Student: What is the phenylalanine set between prolines in this target, a putative defensin-like protein 187 from Brassicaceae? I have the target and a starting nanobody, each numbered sequentially along its chain.

Target: MKNSSIMFVLIVVFLISSSENQKMVGEAKQCKTGWACFGEDACKEKCMAKYKGVGTVTYFPFPPETIIIYCECLYDC

Nanobody: QVQLVESGGALVQPGGSLRLSCAASGFTDPIPYPRWYRQAPGKEREWVAGMNVVDGIPSYEDSVKGRFTISRDDARNTVYLQMNSLKPEDTAVYYCNVFSDKEYWGQGTQVTVSS

The predicted pose of the binder on its target:
Amino acid sequence: MKNSSIMFVLIVVFLISSSENQKMVGEAKQCKTGWACFGEDACKEKCMAKYKGVGTVTYFPFPPETIIIYCECLYDC
Amino acid sequence: QVQLVESGGALVQPGGSLRLSCAASGFTDPIPYPRWYRQAPGKEREWVAGMNVVDGIPSYEDSVKGRFTISRDDARNTVYLQMNSLKPEDTAVYYCNVFSDKEYWGQGTQVTVSS
């Protein structure tokens, strides 16, 4: 009984999240570009200046000793 | 168009010094992640030195610590590798590597350490 209710809630949350992602595909085309950067402020500034887009930083390992700060720039195209 | 061009490789005797340069063109911003690699004959390419943009601290492969120094000149968009106390084991083609929108490599410069 309780396990079935927890499973149902988890499934519903997953489906809602998937549906919300599909809602974001609207009439305007979304493009993505990116570059290694020095931080969030630089990312947001360049993405707005060059593309009028929204910049978000991500971090990923680039072995052996580098962690890259990467700017993902989303913009209407 | 982005290009990386290494220079400064030469034949040198053990104990000698060389300074390698990597001239970067086509970048509009300072190079955030410059790295040097080397490849000896019959071996895989190995990382030698890099700069960590988060704290700006250089890092080195153990066998070159204290002998090699990575640096950069943002005004000239150029990366350097100062190599001191060279050993025959340092004989290799040295490559500049930069990450920006993607990974970029130069064509390499030959360093030969021999009597």

Tutor: That is target F62, which lies on a strand in a site made largely of strands and loops. Binder R35 in CDR1 touches it, as do F99 and E103 in CDR3. All the structures and outcomes we discuss are computed by a prediction model, not measured.

Student: What does P32A/V53G/F99L do to the starting binder?

Tutor: It ranks about level, so the start remains the working design. The pose shifts: binder position 32 moves from target A36 to C37 and F38, while G53 in CDR2 only grazes F38. L99 keeps target A36 and I68 but lets go of F60, F62 and Y70, and binder E103 also leaves F62. The contacts don't explain the tie.

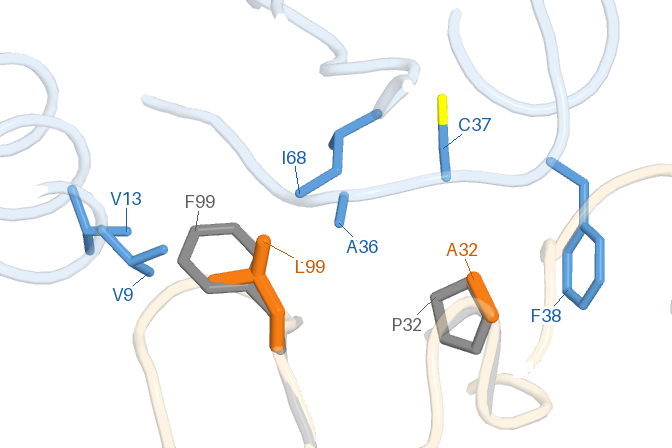
F99L and P32A near target A36, C37, F38 and I68, with the old binder laid onto the new pose, old side chains gray, new ones orange and target residues blue. The close-ups each come from a single predicted structure, whose polar contacts are dashed; some don't hold up in repeat predictions, and the text doesn't count them.

Student: And P30E/D55I/S100D?

Tutor: This variant ranks higher and becomes the working design. Binder position 30 in CDR1 still rests against target F38, 55 in CDR2 still has no stable partner, and 100 in CDR3 keeps its backbone hydrogen bond to target A36. Nothing there accounts for the gain.

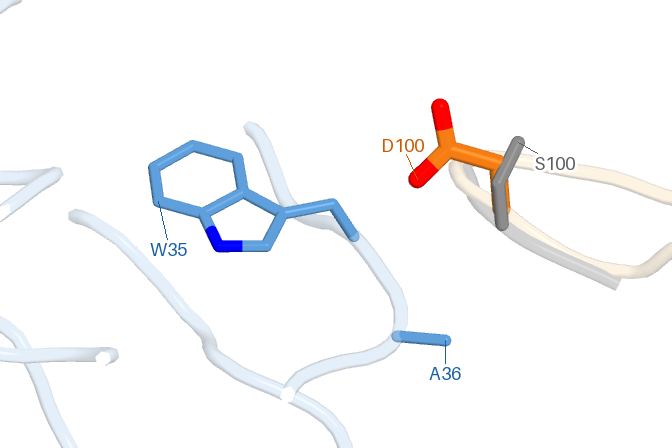
S100D beside target W35 and A36.

Student: How does D29N/E30K/Y33I compare?

Tutor: It is a much poorer predicted binder, with no reliable placement. Binder D29 loses the charge behind its salt bridge to target K46, and position 30, beside target F38, reverses charge. Isoleucine also removes the Y33 ring that lies against target A36, T66 and I68. Any of these could contribute.

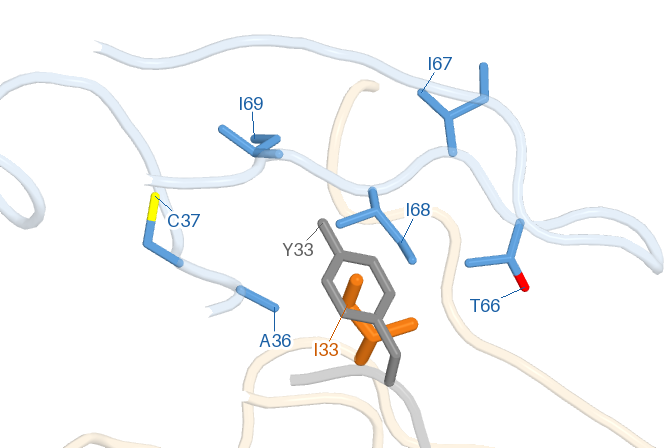
Y33I with target A36, T66, I68 and I69.

Student: What about the reversion D100S?

Tutor: The calculation disfavors it. The backbone bond to target A36 survives, but in CDR2, binder N52 loses its hydrogen bond to target T66 and V54 leaves I69. Aspartate is preferred to serine here, perhaps through an indirect effect on how the binder sits.

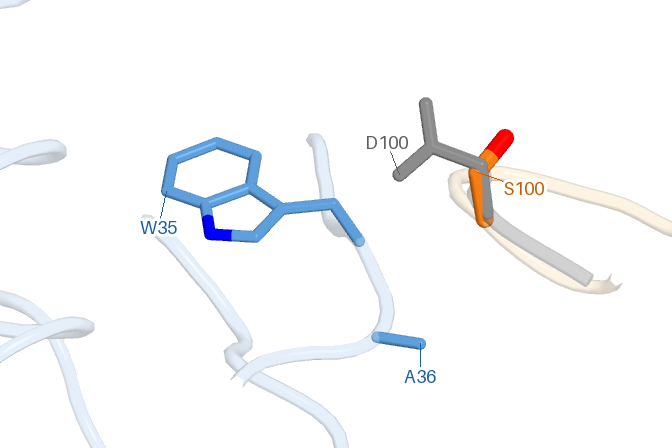
D100S next to target W35 and A36.

Student: What happens with T28V/R35Y/D101Y?

Tutor: It ranks far lower, and its pose is uncertain. In the working design, binder T28 only brushes target K46, and D101 skims G34, W35 and Y70. Binder R35, however, lies against target F62, hydrogen-bonds to the F62 and P63 backbones and forms a salt bridge with E65. Tyrosine cannot supply that charge, though the three mutations aren't separated.

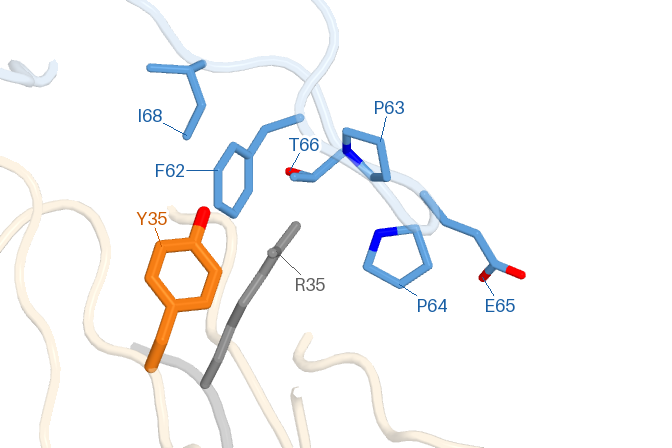
R35Y among target F62, P63, P64 and E65.

Student: And E30D/R35V?

Tutor: That is predicted to weaken binding greatly, leaving no dependable pose. Aspartate shortens the binder side chain beside target F38, while valine offers neither arginine's reach nor its charge. This pair alone can't apportion the loss.

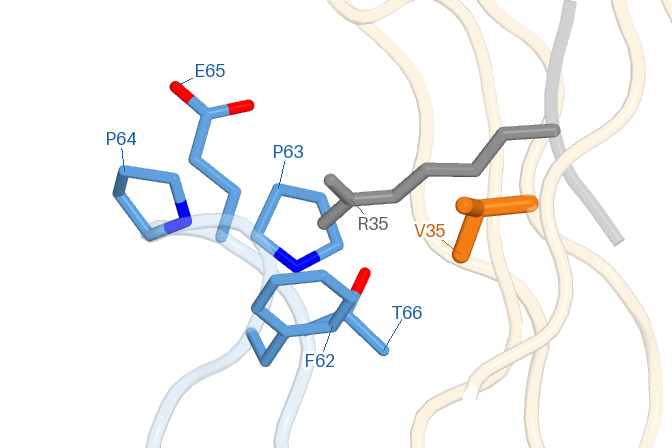
R35V facing target F62, P63 and E65.

Student: How does S59K/D100V/E103V fare?

Tutor: By the score, it is inferior. Binder K59 in CDR2 keeps serine's contact with target E65 and adds a hydrogen bond to its backbone. V100 retains the bond to target A36, but V103 no longer touches F62. An added hydrogen bond need not improve a variant overall.

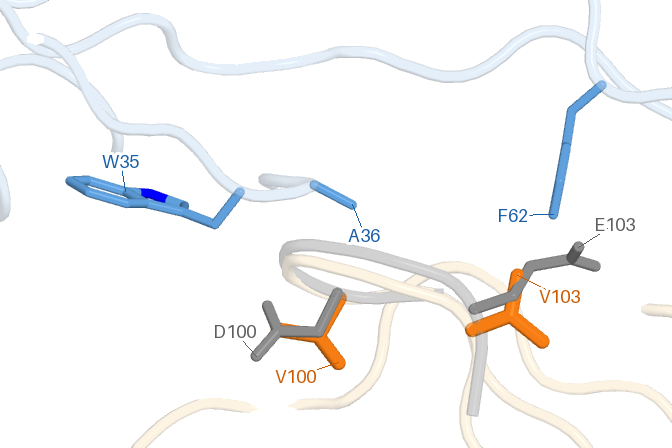
D100V and E103V with target W35, A36 and F62.

Student: What does D29G/F99I give?

Tutor: A poorer predicted binder, whose position is unresolved. Glycine cannot make the salt bridge to target K46, and isoleucine replaces the ring nestled among target F60, F62, I68 and Y70. Either loss might matter.

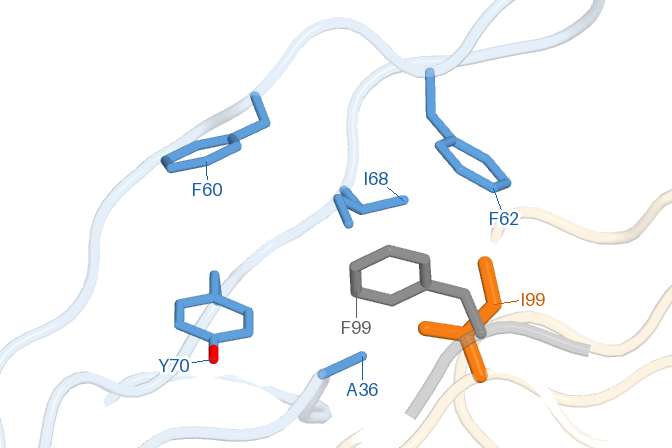
F99I amid target F60, F62, I68 and Y70.

Student: And D29E/D101E, which keeps both charges?

Tutor: It is strongly disfavored by the calculation, with no trustworthy pose. Each side chain grows by one carbon. That may upset the salt bridge between binder 29 and target K46, or crowd binder 101 near target G34, W35 and Y70. Keeping the charges is evidently not enough.

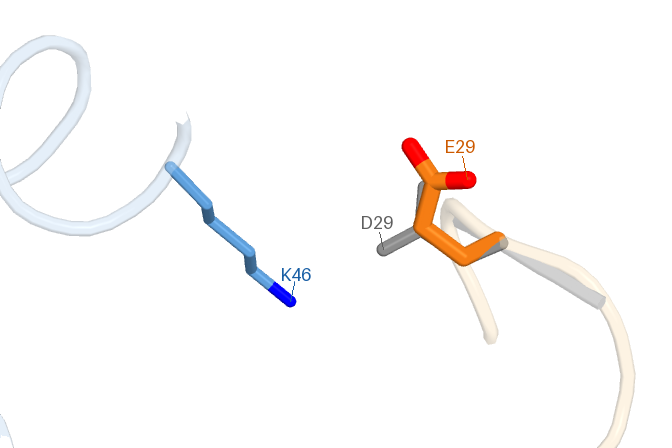
D29E near target K46, with the variant laid onto the earlier design's pose.

Student: What about S59T/F99I?

Tutor: This one ranks lower. Binder T59 scarcely reaches target E65, and I99 keeps only F62 of phenylalanine's partners. Binder R35 also loses its bonds to the target F62 and P63 backbones, and E103 leaves F62. A flat ring may suit this aromatic patch better than a branched chain, though the earlier tie containing F99L argues against a strict requirement.

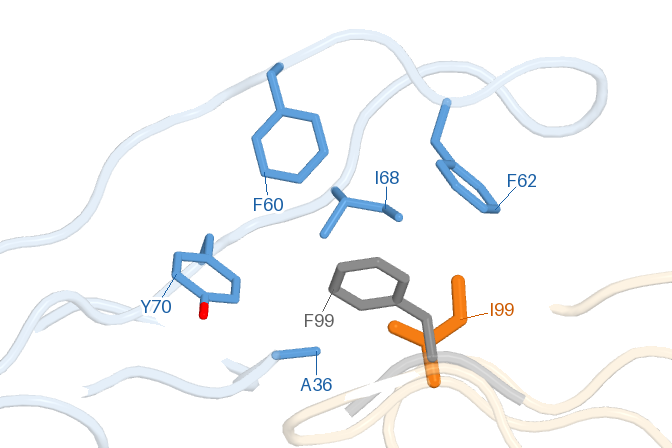
F99I with target F60, F62, I68 and Y70.

Student: What does R35V do alone?

Tutor: Predicted binding weakens sharply, and the binder can't be placed with confidence. This isolates the arginine. Its long, positive side chain probably matters because it can lie along target F62 while reaching backbone oxygens and the acidic E65. The mutation could by itself account for the result with E30D/R35V.

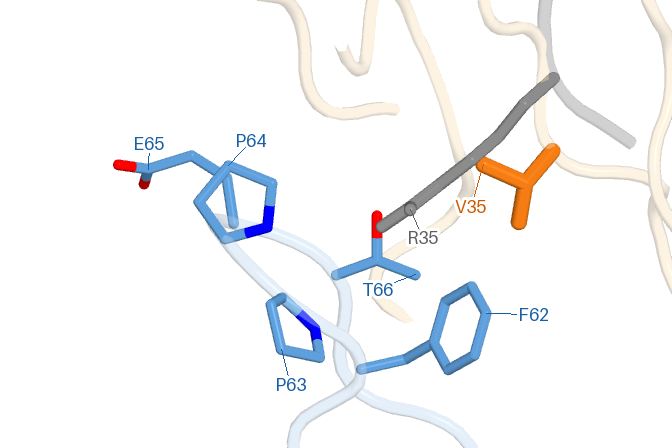
R35V beside target F62, P63, P64 and E65.

Student: And P32L?

Tutor: It is a far better predicted binder and becomes the working design. Proline in CDR1 touches target A36 and F38; leucine keeps both and adds C37. Binder D100 gains another hydrogen bond to the target A36 backbone, although V53 leaves F38. The longer hydrophobic side chain plausibly fills this patch better than proline, or the alanine seen earlier.

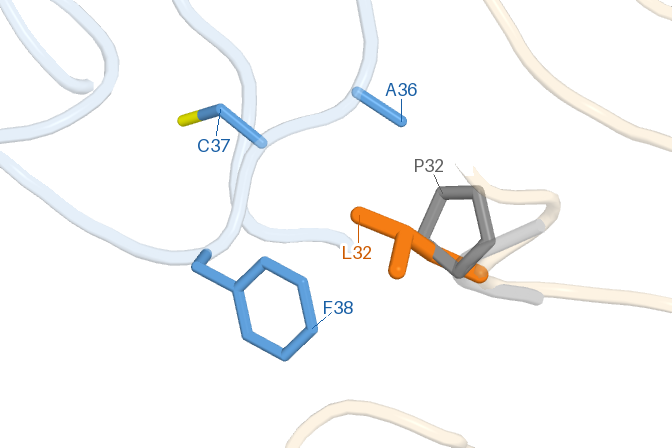
P32L against target A36, C37 and F38.

Student: How does G50M/N52D/E103H turn out?

Tutor: It is greatly inferior by the score, and no convincing pose emerges. Methionine adds bulk in CDR2 where glycine just meets target E65. Aspartate puts negative charge near that acid, replacing the amide bonded to target T66, and histidine alters a contact with target F62. Crowding or repulsion is possible, but neither is isolated.

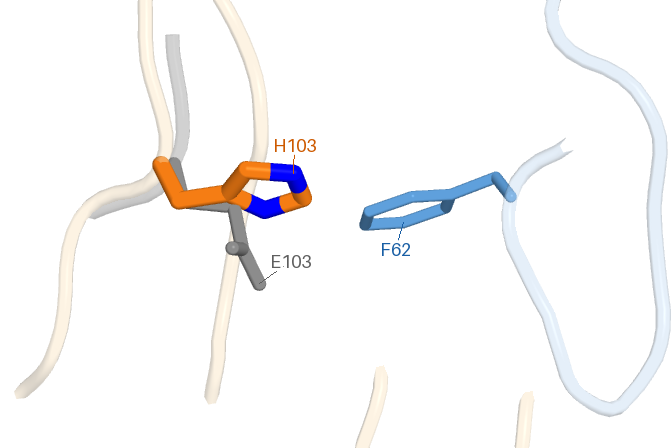
E103H near target F62, with the variant laid onto the earlier design's pose.

Student: What about P58I/D100T?

Tutor: The calculation favors it, so it is the new working design. Binder position 58 in CDR2 has no lasting target contact before or after. T100 keeps the backbone-to-backbone bond with target A36 but drops aspartate's extra one. Meanwhile, binder F99 gains contact with target A36, and D101 makes a backbone hydrogen bond to target Y70. CDR3 may sit more snugly, though neither mutation can take the credit alone.

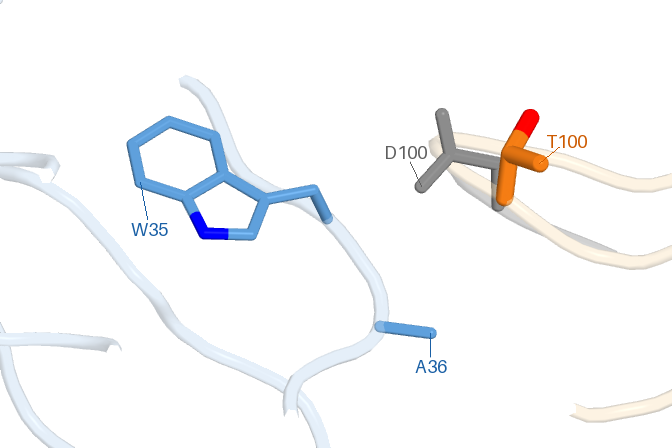
D100T alongside target W35 and A36.

Student: And R35S/G50Y/F99L?

Tutor: It ranks much lower, without a settled pose. Serine gives up arginine's reach to target F62, P63 and E65, tyrosine adds bulk beside E65, and leucine removes the ring from the target's aromatic patch. Losing R35 may suffice, judging by R35V.

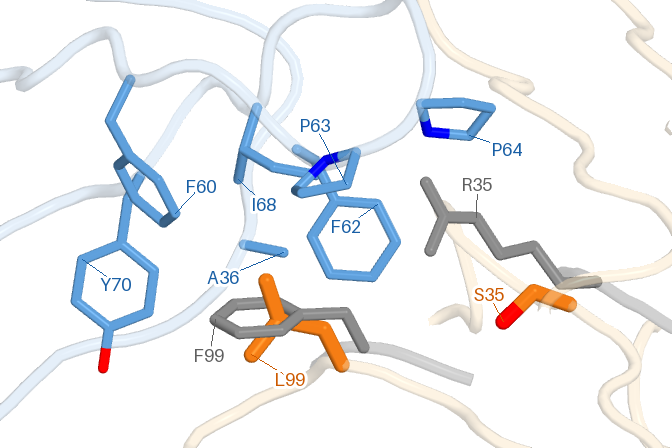
F99L and R35S with target F60, F62, P63, I68 and Y70.

Student: What comes of Y33P/R35F/F99Y?

Tutor: Binding is predicted to weaken markedly, and the placement is unreliable. Proline removes the Y33 ring and the hydrogen-bond donors available for the target I69 backbone. Phenylalanine cannot make R35's polar contacts, and Y99 brings a hydroxyl into a largely hydrophobic patch. Their separate effects are unknown.

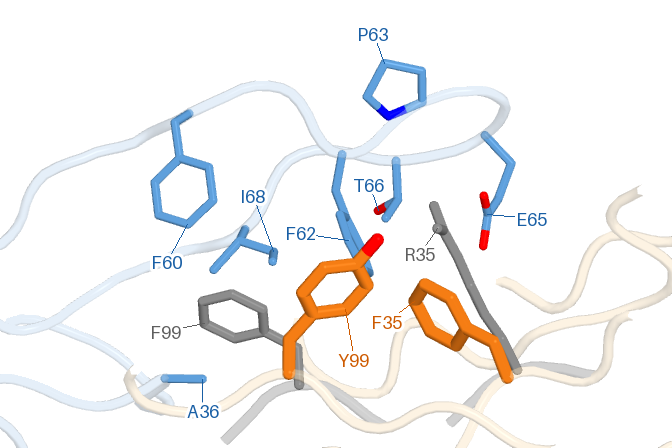
R35F and F99Y near target F60, F62, P63 and E65, with the variant laid onto the earlier design's pose.

Student: Which design comes out best overall?

Tutor: The one carrying P30E/P32L/D55I/P58I/S100T relative to the start. It ranks far higher than the starting nanobody, and its interface is predicted with confidence.

Final sequence: QVQLVESGGALVQPGGSLRLSCAASGFTDEILYPRWYRQAPGKEREWVAGMNVVIGIISYEDSVKGRFTISRDDARNTVYLQMNSLKPEDTAVYYCNVFTDKEYWGQGTQVTVSS

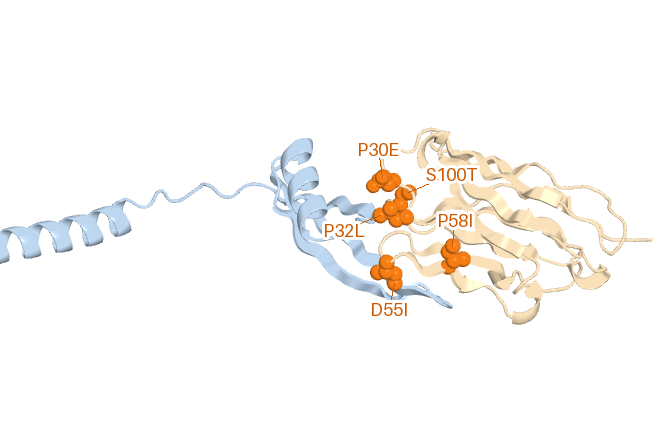
The whole final complex, with the target pale blue, the binder pale orange and side chains that differ from the start as orange spheres.

Student: So what does this target want from a binder?

Tutor: The predictions most clearly favor arginine at binder 35, reaching target F62, P63 and E65, and hydrophobic leucine at 32, covering target A36, C37 and F38. With less certainty, they favor rings at binder 33 and 99 on the target's strands, and aspartate at 29 opposite target K46.

Binder 100 bonds to target A36 through its backbone. Aspartate outranks serine there, and threonine appears in the best design. Around this core, binder framework residue W47 meets target P64 and E65, N52 bonds to T66, V54 covers F38 and I69, and E103 touches F62.

Above all, the predictions argue against replacing binder R35. Changes at 29 or 33, isoleucine at 99 and bulk at 50 also look unfavorable, although each appears only alongside other mutations.